The target is the DUF2963 domain-containing protein from Candidatus Phytoplasma solani.

Target sequence: MDIETGGLIRQNEYRYRNDGTIENISEVDTNTNQVVKVTYYWQNGTTIDYVVEIVKGTNIKRETYYQDNGEKINYINELDIETGGLIRQNEYRYRNDGTIEAILEFKNYSFINKLVKETRAPKRPKYRAI

Starting binder sequence: MSSNPKYRIVYHAIRENSDGSKTVRFTVELEDGEKVMVMYIMDKNGKLQSLTKPEGLSEEDLKQIKERAKKLLQ

Structure prediction before any mutation:
Amino acid sequence: MDIETGGLIRQNEYRYRNDGTIENISEVDTNTNQVVKVTYYWQNGTTIDYVVEIVKGTNIKRETYYQDNGEKINYINELDIETGGLIRQNEYRYRNDGTIEAILEFKNYSFINKLVKETRAPKRPKYRAI
Amino acid sequence: MSSNPKYRIVYHAIRENSDGSKTVRFTVELEDGEKVMVMYIMDKNGKLQSLTKPEGLSEEDLKQIKERAKKLLQ
Repeated sequence: MDIETGGLIRQNEYRYRNDGTIENISEVDTNTNQVVKVTYYWQNGTTIDYVVEIVKGTNIKRETYYQDNGEKINYINELDIETGGLIRQNEYRYRNDGTIEAILEFKNYSFINKLVKETRAPKRPKYRAI
Repeated sequence: MSSNPKYRIVYHAIRENSDGSKTVRFTVELEDGEKVMVMYIMDKNGKLQSLTKPEGLSEEDLKQIKERAKKLLQ
């Protein structure tokens, strides 16, 4: 069990399934005693399923969902913590060779989640960071 | 609400979640060329829920997309 990371800023709390595999790891801010990040794992206890975190200084919860092998981002939701409403989704699309083909950003306007940004990566050039 | 469906599903992706649920995300192109995201989750018991508040799609269009989601997530 890891109760410290990097010298007392964060404490890790492990939760296990009945079969002894890791279900999730919670990171707790030791100054506020609040959970700021939870990493959830697949049944094998080692492959990341998704990560939930509080965007520092905001009322936004970020959910990062990974592809089934836990290595690449599938999509990211950002939600208002108080309402649970989806504010934004970033969707990652990959080519068959595993490189990024496109990143799409949808924002929730008053009524629908509209595509507001689409970044297409050519085969070699790097995609633009937000 | 127009009578003719004026949308096109241009992309979908399915994710299986560790709790046994599945999600499908659609990118739907509307009549005016705008693209919206429509998302459903099916729990491990087969119950389907919408995760978005889609507007710009008629009730008939939403019914069709929901049926597509059911078939994809079965």

All structures and binding effects described here are predicted by computation, not measured in a laboratory.

What does E16N do in the binder's first strand, where the glutamate only grazes target W42? It is expected to enhance affinity, so this candidate becomes the incumbent, the best design so far and the base for further mutations. The asparagine hydrogen-bonds to target D68, which probably suits a neutral amide better than another acid.

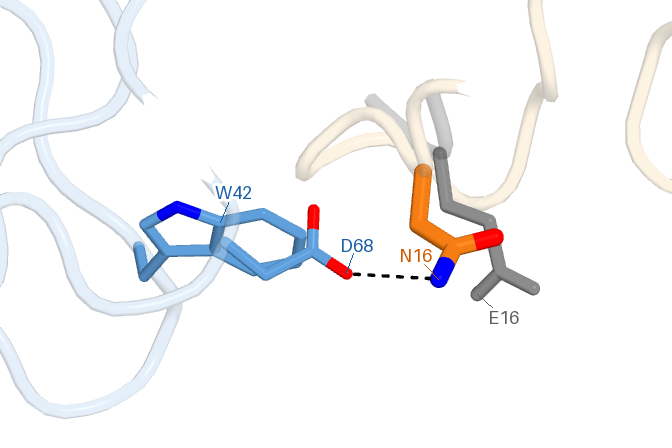
E16N beside target W42 and D68, with the old side chain gray, the new one orange and target residues blue. Each close-up shows one of several predicted models, with close polar atoms joined by dashes; a bond that most other predictions lack is treated as absent in the text.

On the second strand, binder T23 brushes target Y75, while binder T27 hydrogen-bonds to target R93 and rests against F106. How do T23L and T27V fare together? Predicted binding is stronger, and both are kept. Leucine lies against Y75, and valine retains F106 without the hydrogen bond. Nonpolar side chains plausibly suit these aromatic rings, though neither mutation can be credited alone.

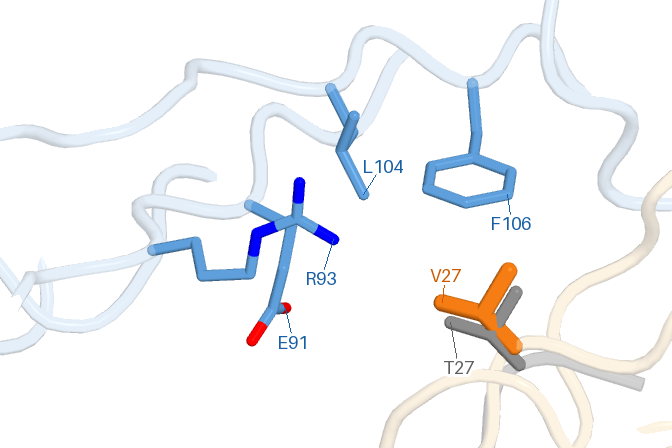
T27V with target E91, R93, L104 and F106.

What follows from N16D and E55D, given the asparagine's bond to target D68 and the loop glutamate's contact with target I112? Predicted binding is far weaker, and the binder cannot be placed reliably. Aspartate may repel D68, and the shortened loop residue may miss I112.

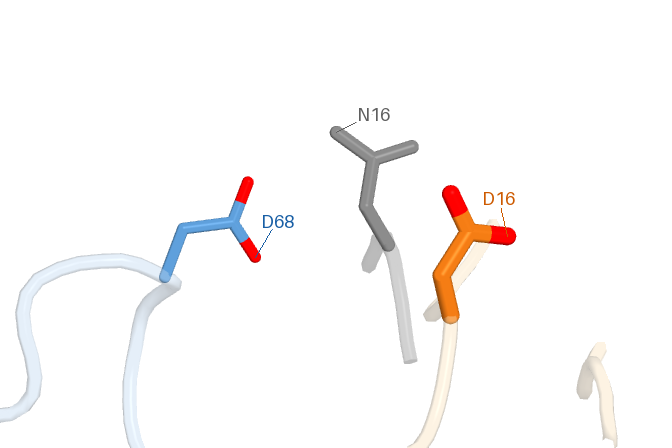
N16D beside target D68.

Binder Y11, on the first strand, lies against target E91 and R93. What if Y11H is paired with E55W, at the contact with target I112? The pair is expected to reduce affinity sharply, and no dependable complex emerges. The smaller ring, the bulkier loop residue or both could be responsible.

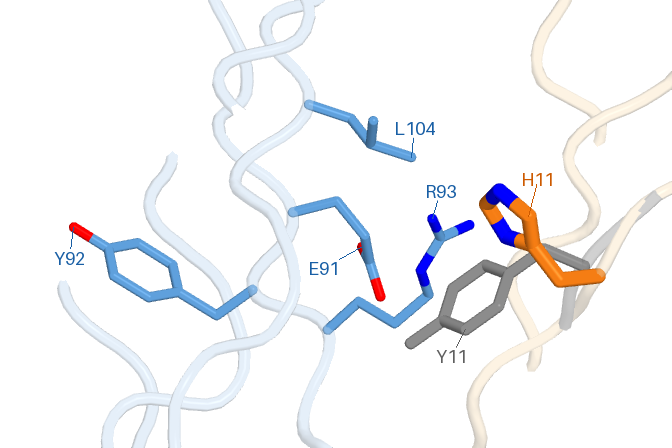
Y11H overlaid on the earlier pose, with target E91, Y92, R93 and L104.

How does M39K fare on the third strand, where methionine skims target Q89 and N113? Predicted binding is much weaker, with no trustworthy arrangement to inspect. In this incumbent's surroundings, the added charge may be poorly compensated.

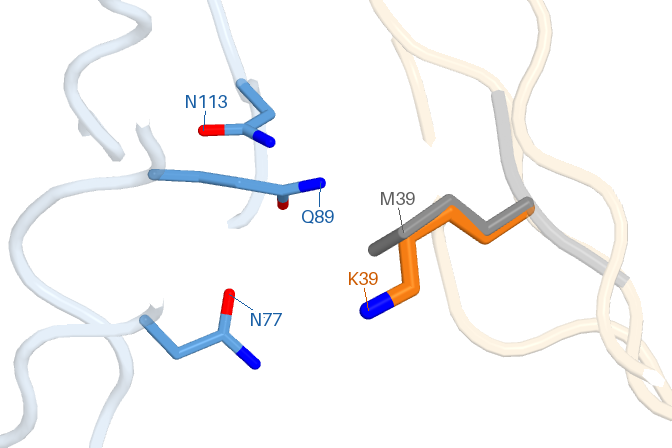
M39K overlaid on the earlier pose, with target N77, Q89 and N113.

What about K53R, at a loop lysine in faint contact with target F111? Predicted binding is essentially unchanged, so lysine stays. Arginine rests against F111 and their backbones hydrogen-bond, but these contacts apparently add little.

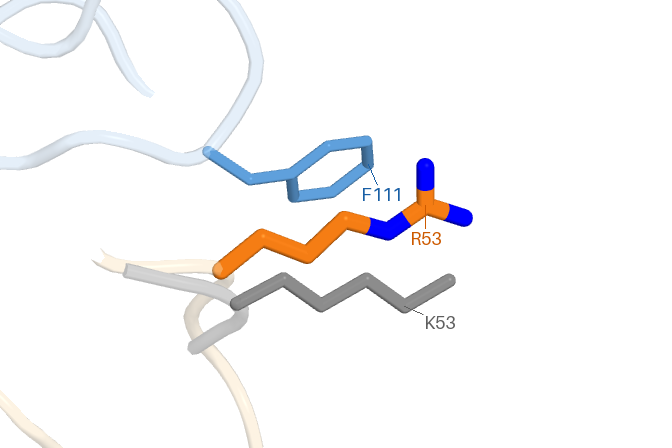
K53R beside target F111.

Binder R15, on the first strand, forms a salt bridge with target D49, hydrogen-bonds to the backbones of D49 and Y66, and leans on Y65. What happens when R15G accompanies K53R, near target F111? This candidate is expected to reduce affinity greatly and has no reliable placement. Since K53R alone is neutral, losing the R15 side chain is the likely cause, and glycine may also loosen the strand.

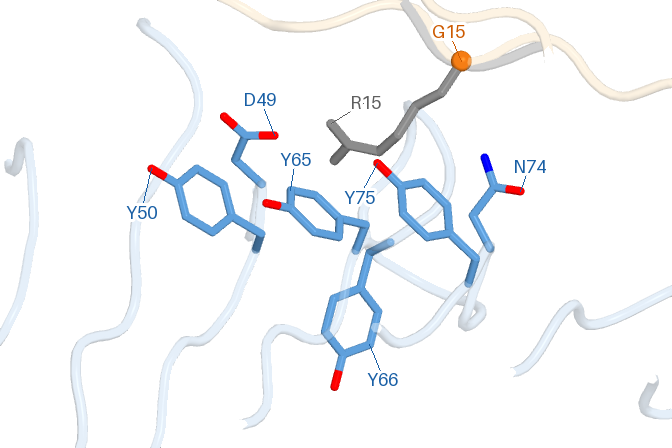
R15G overlaid on the earlier pose, with target D49, Y50, Y65, Y66, N74 and Y75.

The binder's loop residue S18 touches target W42 and hydrogen-bonds to D49, while its third-strand V36 grazes target F106, N113 and K114. What do S18Q and V36L bring? Predicted binding is stronger, and both enter the incumbent. Glutamine keeps serine's partners and adds hydrogen bonds to target R17 and the Y41 backbone, while leucine settles against K114. Longer side chains may fill the interface better, but their contributions cannot be separated.

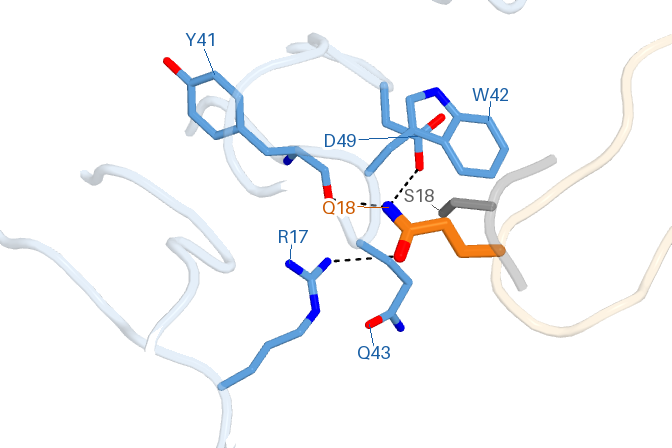
S18Q with target R17, Y41, W42, Q43 and D49.

Binder M37, on the third strand, nestles among target Q89, E91, F106 and N113, pairing backbones with the last. What comes of M37A plus Y11Q, at the contact with target E91 and R93? Predicted binding is far weaker, leaving the complex uncertain. Both side chains shrink, which probably removes useful packing.

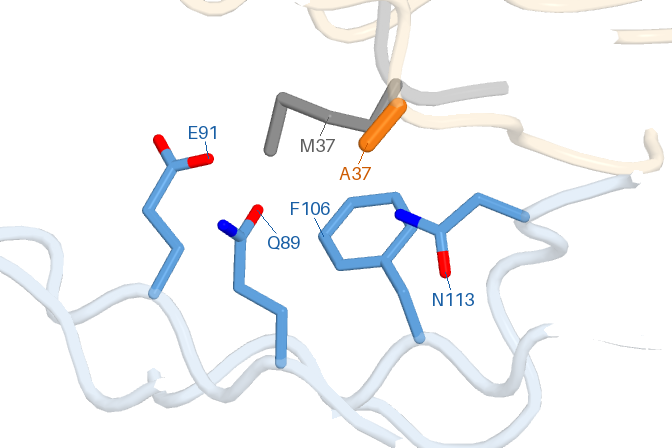
M37A with target Q89, E91, F106 and N113.

What do Q18K and L36I do, where glutamine engages target R17, Y41, W42 and D49, and leucine meets target K114? They are expected to reduce affinity. Isoleucine retains K114, while lysine keeps Y41 and W42 but loses the bonds to R17 and D49. Its positive charge sits near R17, so repulsion is plausible, although isoleucine may contribute.

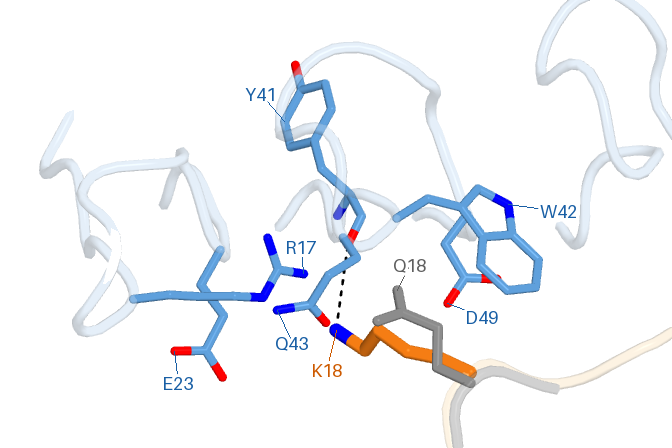
Q18K with target R17, E23, Y41, W42, Q43 and D49.

And L36P, at that same leucine against target K114? Predicted binding is much weaker, with no credible docking. Proline lacks a backbone NH and probably distorts the strand, whose neighboring residues pair with the target's backbone.

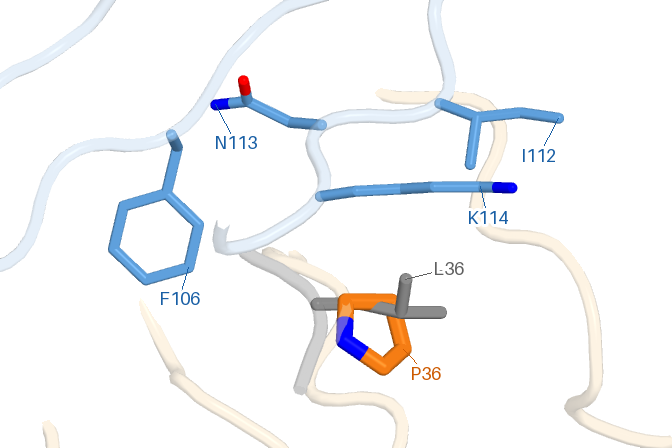
L36P overlaid on the earlier pose, with target F106, I112, N113 and K114.

Binder I14, on the first strand, brushes target N74, and binder L23 rests on target Y75. How do I14V and L23T fare? Predicted binding is weaker. Neither smaller residue holds a steady target contact, and losing leucine's cover of Y75 is a plausible, though not isolated, cause.

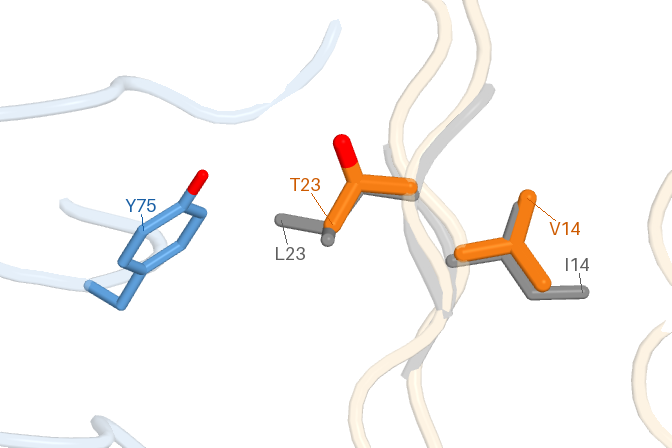
L23T and I14V with target Y75.

What does A13L do on the first strand, where alanine just reaches target E91? It is expected to reduce affinity greatly. Leucine contacts target E91 and R93, but binder M37 loses target Q89 and E91, and binder M39 also loses Q89. The added bulk may crowd its neighbors and shield charged groups from water.

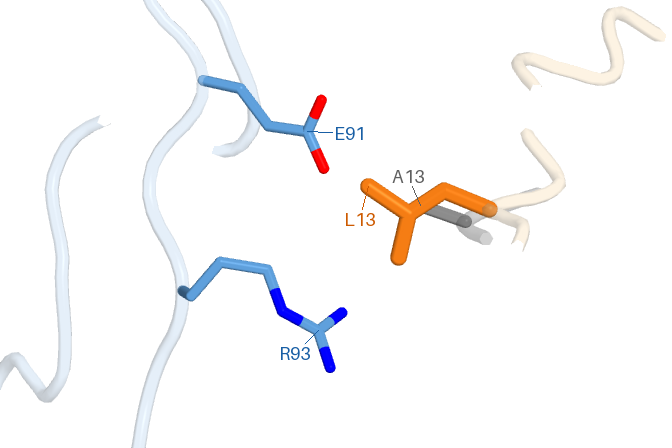
A13L with target E91 and R93.

What results from Y11W, M37T and K53Y? The tyrosine being replaced lies on target E91 and R93, the methionine among target Q89, E91, F106 and N113, and the lysine now rests on target F111, pairing backbones with it. Predicted binding is far weaker, and no reliable structure explains why. Tryptophan may be too large or threonine too short.

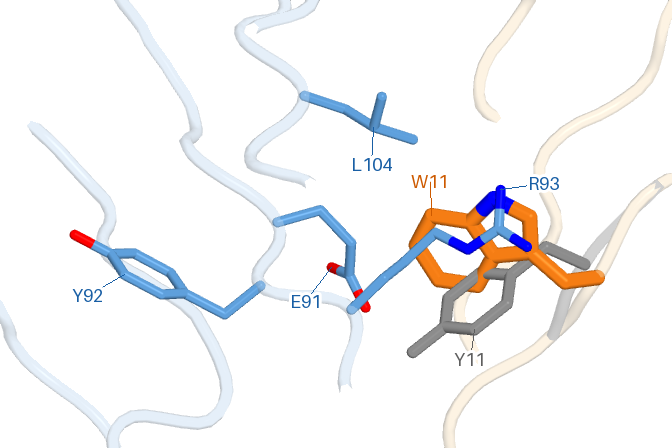
Y11W overlaid on the earlier pose, with target E91, Y92, R93 and L104.

Suppose the same tyrosine and methionine undergo Y11K and M37F, with E55K at the contact with target I112: what then? The candidate is expected to reduce affinity sharply, and its placement is unresolved. Lysine near target R93 may be repelled, and a rigid ring may not fit methionine's space, but no single cause is established.

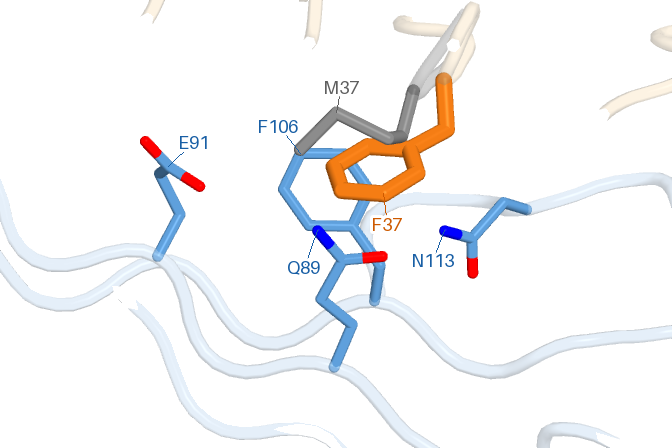
M37F overlaid on the earlier pose, with target Q89, E91, F106 and N113.

How does K53L affect the loop that lies against target F111? Predicted binding stays about level, and the incumbent stands. Leucine preserves both the contact and the backbone hydrogen bond, suggesting that neither needs a positive charge.

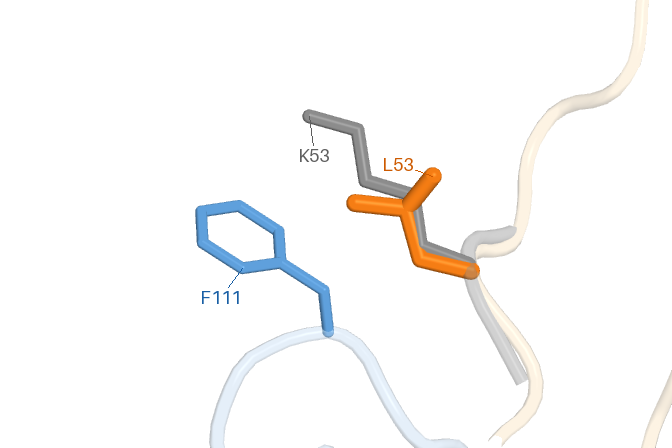
K53L beside target F111.

Binder V10, on the first strand, has no steady target partner; binder M37 sits among target Q89, E91, F106 and N113; and binder M39 now contacts Q89. What do V10D, M37L and M39K do together? Predicted binding is far stronger, and all are kept. Aspartate forms a salt bridge with target R93, leucine retains Q89, E91, F106 and the backbone bond to N113, and lysine hydrogen-bonds to Q89 and N113. Binder Y11 also gains a hydrogen bond to the target's Y92 backbone. M39K alone is strongly unfavorable in an earlier incumbent, so its effect appears to depend on context, and no one mutation earns the credit.

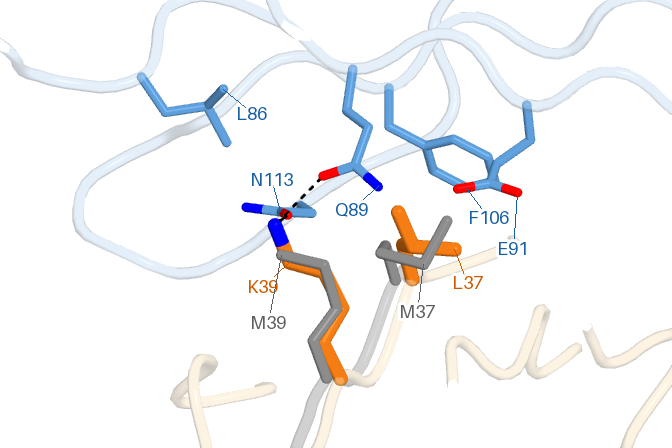
M37L and M39K with target L86, Q89, E91, F106 and N113.

What does Q18M do, given that glutamine hydrogen-bonds to target R17, D49 and the Y41 backbone while resting on W42? Predicted binding hardly changes, and glutamine stays. Methionine keeps only the W42 contact, suggesting that those hydrogen bonds bring little net benefit, perhaps because water can replace them.

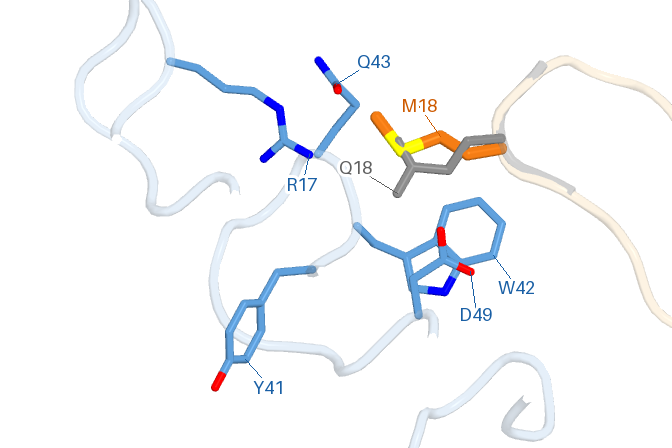
Q18M with target R17, Y41, W42, Q43 and D49.

The best design overall carries V10D, E16N, S18Q, T23L, T27V, V36L, M37L and M39K. Its interface is modelled with confidence, and its predicted binding is far stronger than the starting binder's.

Final binder sequence: MSSNPKYRIDYHAIRNNQDGSKLVRFVVELEDGEKLLVKYIMDKNGKLQSLTKPEGLSEEDLKQIKERAKKLLQ

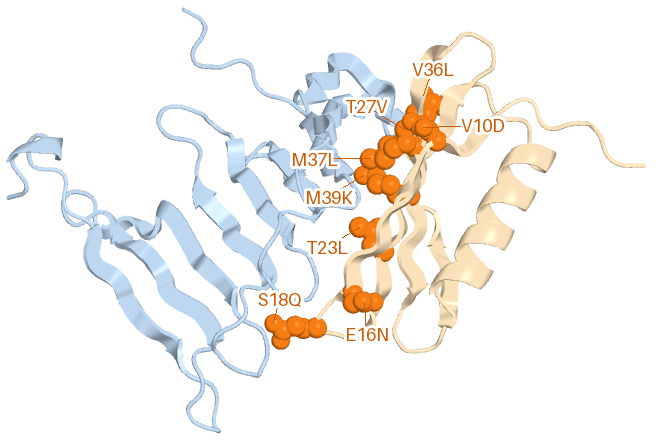
The final complex, with the target pale blue, the binder pale orange and side chains changed from the start as orange spheres.

The predictions favor a binder whose third strand pairs with the target's backbone, at L115 through binder position 35 and at N113 through position 37. They favor complementary polar groups: binder R15 at target D49, binder R25 at target E91, and a neutral amide at position 16 facing target D68. Moderately sized nonpolar residues suit binder positions 23, against target Y75, and 27 and 37, against target F106, with leucine at 36 and tyrosine retained at 11. Aspartate at 10, facing target R93, and lysine at 39, facing target Q89 and N113, are supported only in combination with leucine at 37.

Binder position 53 tolerates arginine or leucine, and position 18 accepts glutamine or methionine against target W42. The predictions argue against bulk at 13, proline at 36 and lysine at 39 introduced alone. From combined mutations, they also caution against glycine at 15, an acid at 16, a positive charge at 18, and short or aromatic side chains at 37.